The target was the copper resistance protein CopC from Parvularculaceae, and the starting design was a 92-residue minibinder.

Target sequence: MKRLLIGALAAAMITAGPAAAHVTIKSSNIEQGRVYDASPENSVPENLEISFSGDVGLAEIRLETTAGETIELEYVKPKEFLSEFVIPLPSLADGSYVFHWRALAKDGHAMNGKIEFSVR

Starting design: STQTTPAKPFKLDISEEGNEYDVYIWAEPKSETTYDVFFLIVEKDPKKGTAVILDSAKKEYPKDVSEEEILKEAGRRAKKQGFDPGAILRQQ

A model of the two together, with the target as the first chain:
Amino acid sequence: MKRLLIGALAAAMITAGPAAAHVTIKSSNIEQGRVYDASPENSVPENLEISFSGDVGLAEIRLETTAGETIELEYVKPKEFLSEFVIPLPSLADGSYVFHWRALAKDGHAMNGKIEFSVR
Amino acid sequence: STQTTPAKPFKLDISEEGNEYDVYIWAEPKSETTYDVFFLIVEKDPKKGTAVILDSAKKEYPKDVSEEEILKEAGRRAKKQGFDPGAILRQQ
């Protein structure tokens, strides 16, 4: 009887497409696909700001280049469930980047996503 | 689009010494042969409706990993947070 966990775990790991997500990303100051440059009016923000439609607990955040190099972030994940997060960014060289996030909503659903952007 | 499909984690509810804990476990594909398995320990106050994340971790496992191995890791993390892993291990 105690061996049923894997079956339940496997069912919890697999879900259908993105329809009817209970909590979703509401906004981010870094827009998907945005290309920044050195100009003052189009420079990469000093902070990545993310807002969700409800409170979530952050399980993971990670910034990397599209080549797979991890960019270290000076950020300690909050212990609280929050709907808004402000994540300081280091100086970024020219290149393409992927910001990954993983979160748990208060209703117990796990979610993840990414924000892709470039600096030129 | 910036978000993938929501998933319902496996949840273990643990009460110990007047404290309420949820241990969430879920996996995401990492490669053709592996999962990333996530562990999240949440301490709850049901009277106030508040929750605090005590621990979060990701570990990569082969897709054929046993339930026992995953539960042992959950137990180890619970012990590190100061509560009895026996409630978790007794799920085996």
């Amino acid at each position: 009887m105690k061996r049923l966990l894997i079956g339940a775990l496997a069912a919890a790991m697999i879900t259908a497409g993105p329809a009817a997500a209970h909590v979703t990303i509401k906004s981010s100051n870094i827009e998907q696909g945005r290309v920044y440059d050195a100009s003052p009016e189009n420079s990469v923000p000093e902070n990545l700001e993310i807002s969700f439609s409800g409170d979530v607990g952050l399980a993971e955040i990670r910034l990397e280049t599209t080549a797979g190099e991890t960019i270290e972030l000076e950020y300690v994940k909050p212990k609280e469930f929050l709907s808004e997060f402000v994540i300081p960014l280091p100086s970024l060289a020219d290149g393409s980047y992927v910001f990954h996030w993983r979160a748990l909503a208060k209703d117990g659903h796990a979610m993840n996503g990414k924000i892709e952007f470039s600096v030129r | 689009s910036t978000q993938t499909t929501p998933a319902k984690p496996f949840k273990l509810d643990i009460s110990e010494e007047g404290n309420e804990y949820d241990v969430y476990i879920w996996a995401e594909p990492k490669s053709e042969t592996t999962y990333d398995v996530f562990f999240l320990i949440v301490e709850k106050d049901p009277k106030k409706g508040t929750a605090v994340i005590l621990d979060s971790a990701k570990k990569e496992y082969p897709k054929d990993v046993s339930e026992e191995e995953i539960l042992k890791e959950a137990g180890r993390r619970a012990k590190k947070q100061g509560f009895d892993p026996g409630a978790i291990l007794r799920q085996q």

All structures and outcomes here were computed, with each change judged from a predicted interface and nothing measured.

The binder's first strand ran alongside the target, making backbone hydrogen bonds to target Ala110, Asn112 and Lys114. Binder Tyr24, Trp26, Phe38 and Leu40 covered a strand surface containing target Ala59, Arg102, Leu104 and Ala110, while the fifth strand met the target's loop at Lys79 and Phe81. Salt bridges joined binder Glu28 to target Arg102 and binder Lys58 to target Glu60. The binder's first helix touched the target's N-terminal helix.

## Trial 1: V42I/Q92D

Binder Val42, in the fourth strand, rested against target Phe81, and the C-terminal Gln92 only grazed target Lys2. The V42I/Q92D variant was predicted to be a worse binder than the starting design, and it could not be placed reliably. Isoleucine's extra carbon may have crowded the aromatic ring, but the new terminal charge could also have contributed.

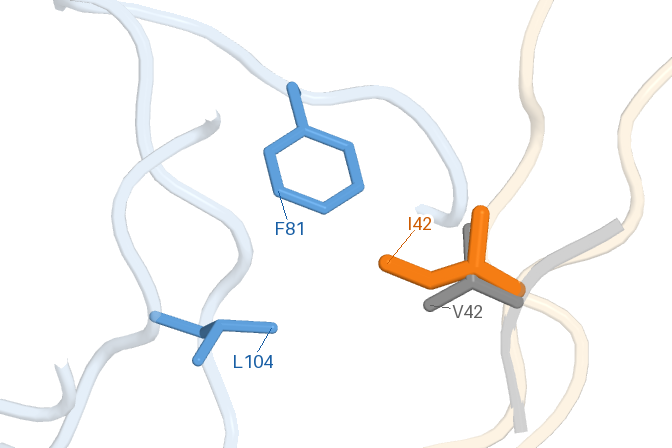
V42I overlaid on the earlier pose near target Phe81 and Leu104, with the old side chain gray, the new one orange and target residues blue. Dashes in these pictures mark polar contacts in a single prediction; the description keeps to bonds found in a majority of the models.

## Trial 2: Y24E/Q92R

Binder Tyr24, in the third strand, lay against target Leu104, while Gln92 sat at the fringe. In the prediction, Y24E/Q92R severely impaired binding, leaving no dependable pose. Putting a carboxylate in place of a ring beside leucine was the likelier cause, though the substitutions were not separated.

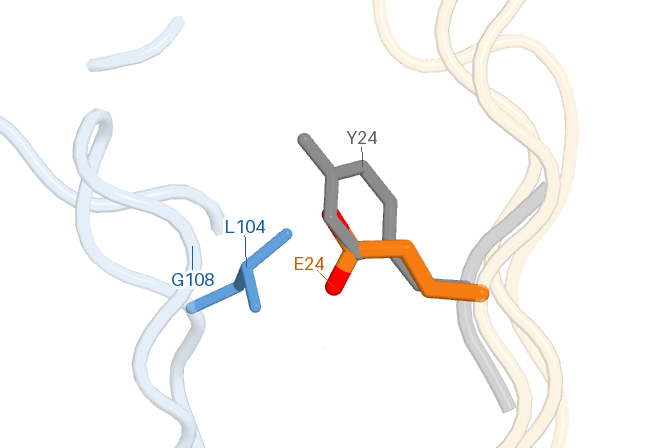
Y24E overlaid on the earlier pose, with target Leu104 and Gly108.

## Trial 3: A27L/E67M

Binder Ala27, in the third strand, touched target Met13. Glu67, in the binder's first helix, contacted target Arg3, Leu5 and Ile6 and hydrogen-bonded to the backbone of the latter two. With A27L/E67M, the computed verdict for binding was impairment.

Leu27 still touched target Met13, while Met67 lay against target Leu9, Ala10 and Met13. The new nonpolar contacts apparently did not repay the lost hydrogen bonds, although either substitution could have been responsible.

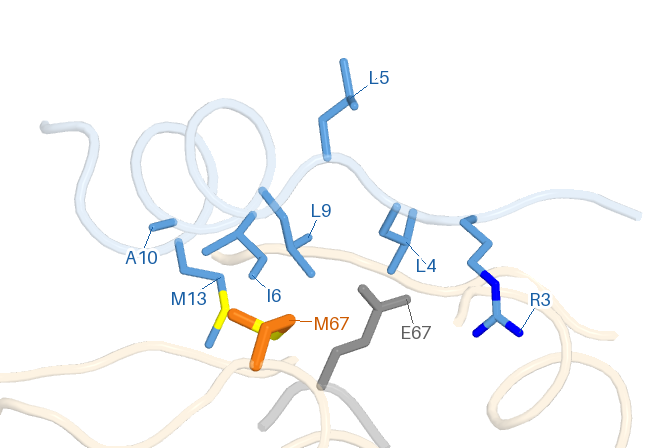
E67M beside the target segment from Arg3 to Met13.

## Trial 4: I53W/Q92E

Binder Ile53, in the fifth strand, fitted against target Gly57, Lys79 and Phe81 and shared a backbone hydrogen bond with that lysine. Gln92 was again peripheral. The modelled outcome of I53W/Q92E was a large loss of engagement, and no credible pose emerged. Tryptophan may have been too bulky where the backbones came so close, but its effect was not isolated.

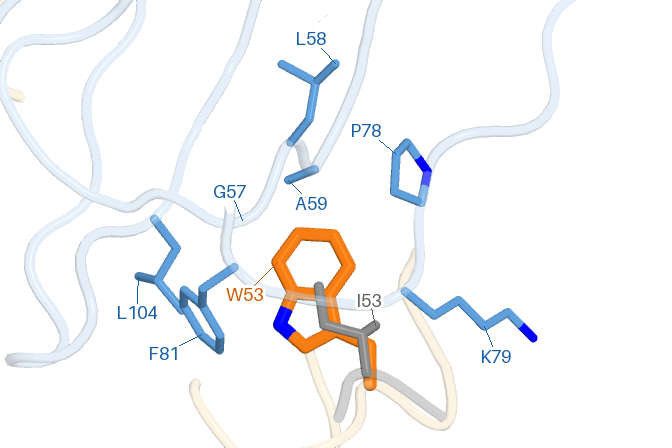
I53W among target Gly57, Lys79 and Phe81.

## Trial 5: T5V/A51L

Binder Thr5, in the first strand, touched target Ala16 and Gly17, and Ala51, in the fifth, touched target Phe81. With T5V/A51L, recognition of the target was predicted to improve greatly. This variant became the current lead.

The pose shifted. Val5 met target Ala12 and formed a backbone hydrogen bond with target Ala110. Leu51 contacted target Phe81 and Lys106, adding a backbone bond to the phenylalanine, and binder Trp26 reached target Leu104. Valine suits a strand and leucine offers more nonpolar surface than alanine, so either or both may have favored this seating.

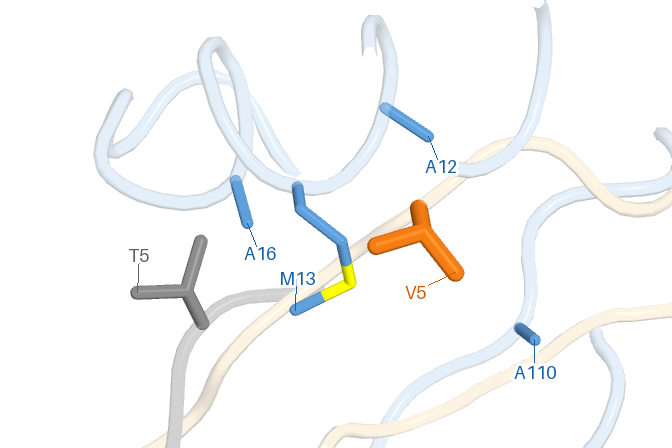
T5V near target Ala12, Ala16 and Ala110, with the old binder overlaid on the new pose.

## Trial 6: A7I/Y24E

In the current lead, the binder's loop residue Ala7 shared a backbone hydrogen bond with target Gly108, and Tyr24 touched target Leu104 and Gly108. A7I/Y24E gave a predicted affinity that was badly compromised, with no reliable placement. A second large loss involving Y24E strengthened the suspicion that this patch disfavors charge, though a branched side chain might also have disturbed the loop.

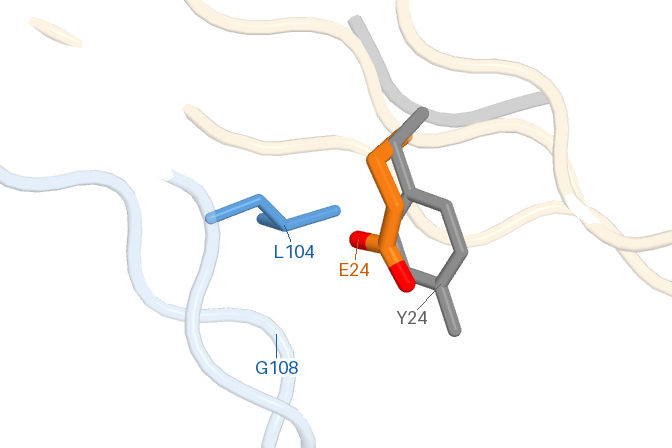
Y24E overlaid on the earlier pose beside target Leu104 and Gly108.

## Trial 7: S1Q/E67R

Binder Ser1 brushed target Asn112, Gly113 and Lys114. Glu67 now lay against target Leu4, Leu5 and Ile6, hydrogen-bonding to the Leu5 backbone. The S1Q/E67R variant was predicted to be a much worse binder than the current lead.

Gln1 grazed only target Lys114, and Arg67 touched target Leu9. As the pose moved, the binder's first strand lost its hold on target Trp101, Met111 and Asn112. A carboxylate can accept hydrogen bonds from exposed amides at the start of a helix, whereas arginine cannot, which may explain the loss.

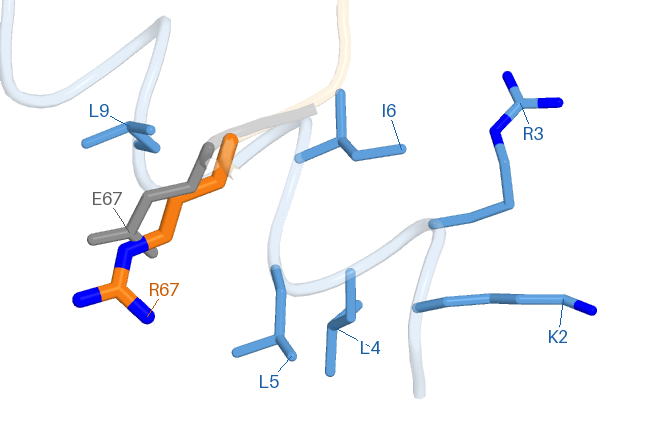
E67R beside target residues Lys2 through Ile6 and Leu9.

## Trial 8: F38Q/I53R

Binder Phe38, in the fourth strand, lay against target Arg102, and Ile53 retained its contacts with target Gly57, Lys79 and Phe81. F38Q/I53R sharply impaired modelled binding, and the pose became uncertain. Both substitutions made hydrophobic positions polar. Arginine, like the earlier tryptophan, may have been too large at position 53, and it also brought positive charge toward target Lys79.

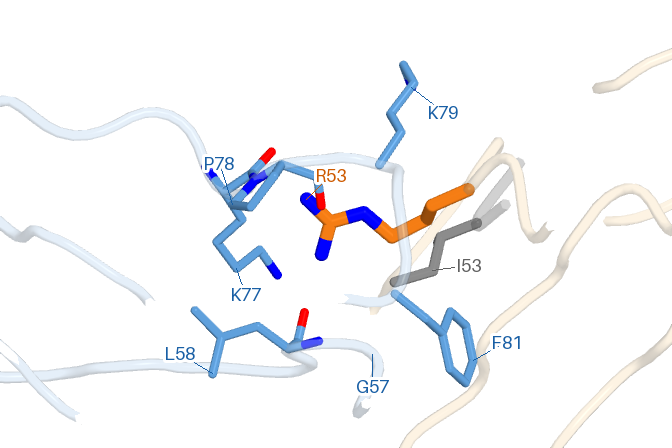
I53R overlaid on the earlier pose, with target Gly57, Lys77, Lys79 and Phe81.

## Trial 9: Q3S

Binder Gln3, in the first strand, shared a backbone hydrogen bond with target Asn112. For Q3S, the predicted verdict was essentially no change, and the current lead was kept. Serine made the same bond, suggesting that the main chain mattered more here than the side chain.

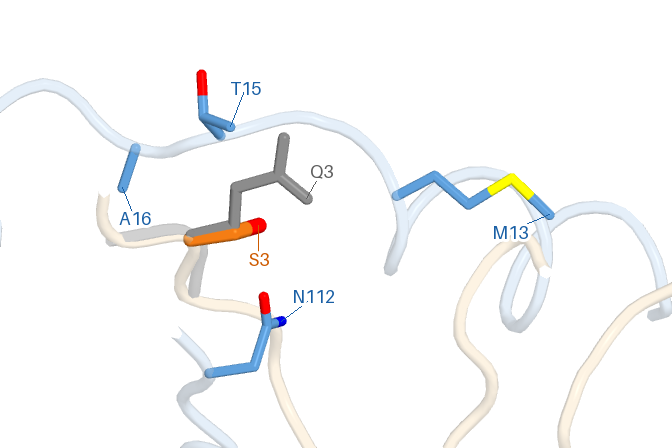
Q3S with target Met13, Thr15, Ala16 and Asn112.

## Trial 10: F38H

This trial changed only binder Phe38, the ring against target Arg102. The computed outcome of F38H was a large loss, with no trustworthy pose. Histidine is aromatic but smaller and more polar. Together with the earlier glutamine variant, this suggested a need for a broad, largely nonpolar ring beside the arginine.

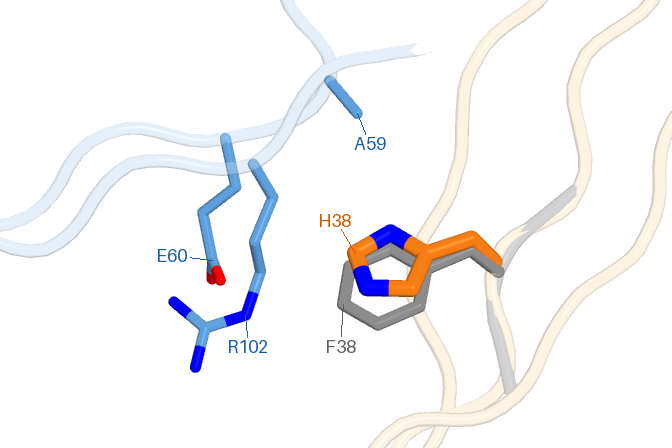
F38H overlaid on the earlier pose, with target Ala59, Glu60 and Arg102.

## Trial 11: E67D

E67D shortened the binder side chain that reached the backbone of target Leu5, while keeping its charge. Recognition was predicted to deteriorate steeply. Asp67 held no consistent target contact, the pose moved, and the first strand again lost contacts with target Trp101, Met111 and Asn112. Charge alone seemed insufficient, and glutamate's reach probably mattered too.

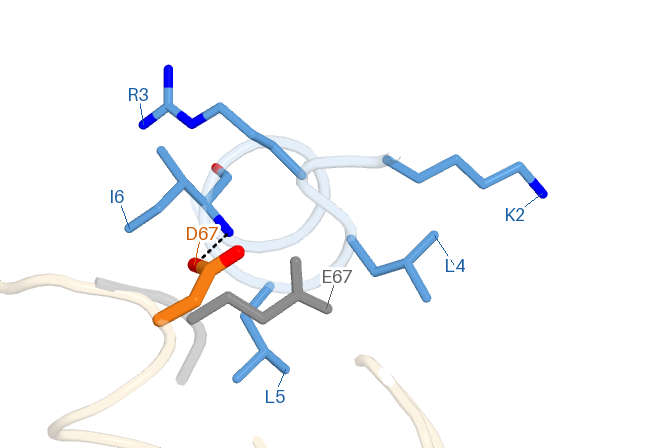
E67D beside target residues Lys2 through Ile6.

## Trial 12: E28S

Binder Glu28, in the third strand, formed a salt bridge with target Arg102 and a hydrogen bond with target Asn112, resting against both. E28S gave a severely compromised predicted affinity and no dependable pose. Serine is neutral and probably too short to link these partners, so this lone substitution pointed to Glu28 as an anchor.

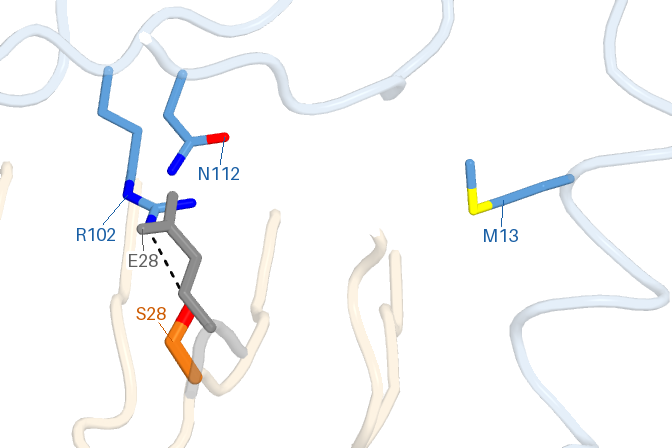
E28S with target Met13, Arg102 and Asn112.

## Trial 13: E67R/I70L

In the binder's first helix, Glu67 contacted the start of the target helix and Ile70 touched target Leu5. The E67R/I70L variant was a far worse binder than the current lead in the prediction.

Arg67 again met target Leu9, Leu70 had no persistent partner, and the pose shifted with the same first-strand losses. The resemblance to trial 7 implicated E67R, leaving the effect of I70L unknown.

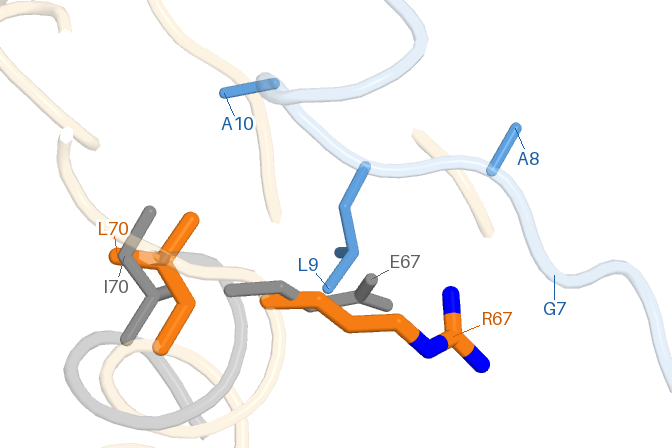
E67R/I70L near target Gly7 through Ala10, with the old binder overlaid on the new pose.

## Trial 14: K58V

Binder Lys58, in the fifth strand, lay against target Glu60 and formed a salt bridge with it. K58V greatly impaired predicted binding. Valine still touched the glutamate but could not pair with its charge. The pose moved and the first strand lost contacts with target Ala12, Trp101 and Asn112, suggesting that the salt bridge helped position the whole binder.

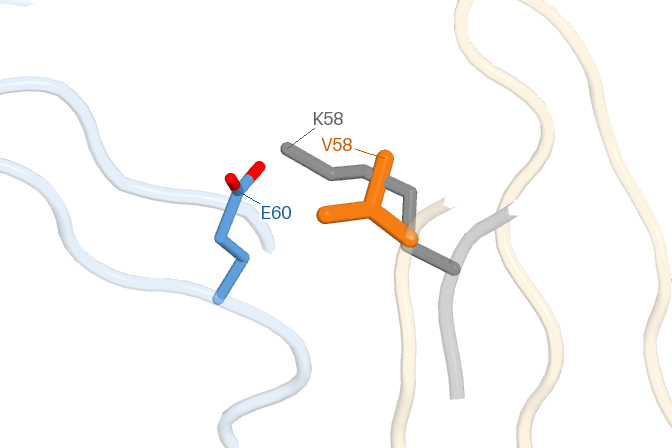
K58V next to target Glu60.

## Trial 15: L40F/K58N

Binder Leu40, in the fourth strand, touched target Ala59 and Leu104, while Lys58 paired with target Glu60. For L40F/K58N, the modelled verdict was impairment.

Phe40 kept both contacts and added target Gly57 and Leu58. Asn58 scarcely reached target Glu60, which now had the like-charged binder Asp36 nearby. The missing salt bridge again offered an explanation. The loss was smaller than with K58V, but that could reflect either the added ring or asparagine's polarity.

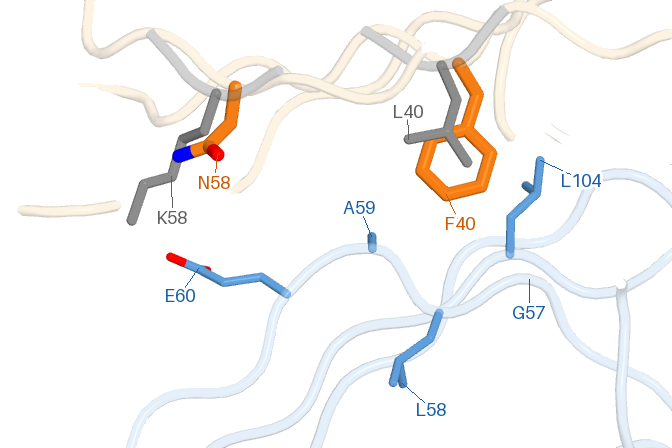
L40F/K58N with target Gly57 through Glu60 and Leu104.

## Trial 16: L51M

Binder Leu51 lay against target Phe81 and Lys106, with a backbone hydrogen bond to the phenylalanine. The predicted outcome of L51M was an improvement, and this variant became the current lead, retaining T5V.

Methionine preserved those interactions, and the backbone of binder Gly49 gained a hydrogen bond to target Lys106. The flexible, unbranched side chain may have let this end of the strand settle more closely.

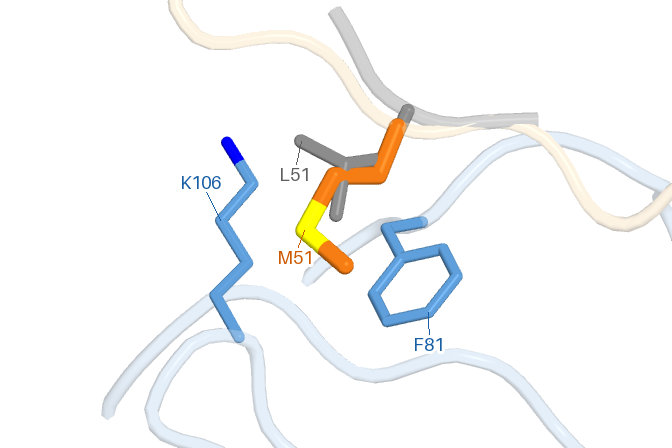
L51M with target Phe81 and Lys106.

## Trial 17: F38W/M51S

Binder Phe38 touched target Arg102, and Met51 touched target Phe81 and Lys106. With F38W/M51S, recognition was expected to remain about the same, so the current lead stayed.

Trp38 covered target Ala59 and Glu60 as well as Arg102, consistent with a preference for large rings. Ser51 kept its backbone bond and contact with target Phe81 but lost Lys106. Binder Glu28 also lost its packing on target Arg102 and its contacts with target Asn112. Gains and losses may have cancelled, so neither substitution could be called neutral alone.

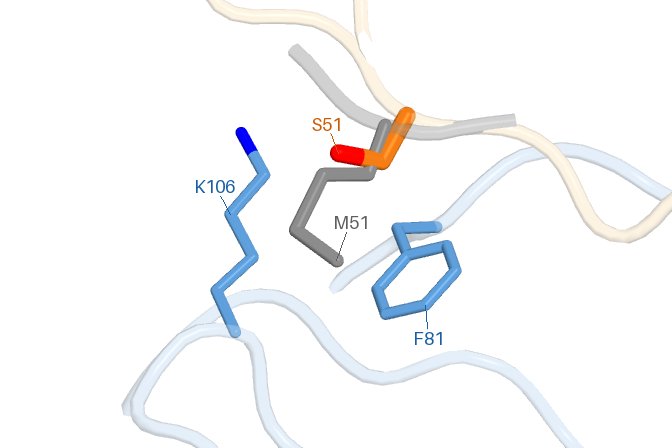
M51S with target Phe81 and Lys106.

## The final design

The best design came from trial 16 and differed from the start by T5V/A51M. Its predicted binding was far better than the starting design's, and its interface was modelled with confidence.

Final design: STQTVPAKPFKLDISEEGNEYDVYIWAEPKSETTYDVFFLIVEKDPKKGTMVILDSAKKEYPKDVSEEEILKEAGRRAKKQGFDPGAILRQQ

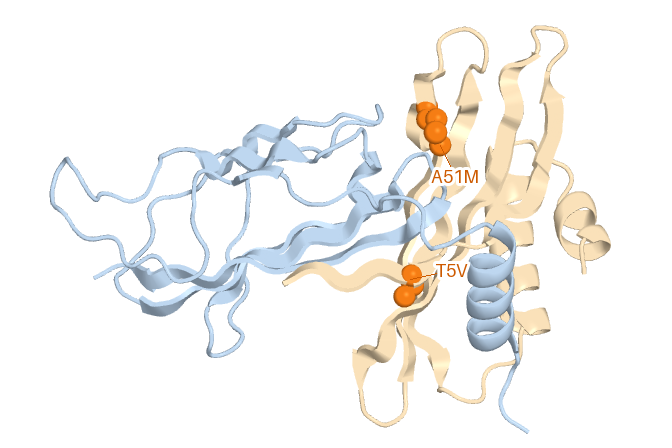
The final complex, with the target pale blue, the binder pale orange and the side chains changed by T5V/A51M as orange spheres.

## What the target favors

The predictions favored a binder strand paired through its backbone with target Gly108, Ala110 and Asn112, with valine at position 5 and either glutamine or serine at 3. A second set of backbone bonds held target Lys79 and Phe81. There, methionine was preferred to leucine at binder position 51, alongside compact hydrophobic residues at 42 and 53.

Between these edges, binder Tyr24, Trp26 and Leu40 supplied nonpolar cover for target Ala59 and Leu104, and position 38 favored a large hydrophobic ring against target Arg102. The predictions also favored keeping both salt bridges, binder Glu28 to target Arg102 and binder Lys58 to target Glu60. Glutamate outperformed every alternative tried at binder position 67, although it was not among the final model's contacts.

The clearest changes to avoid were shortening Glu67, neutralizing Glu28 or Lys58, and putting histidine at 38. Paired substitutions also argued, less directly, against charge at 24, bulk at 53 and arginine at 67.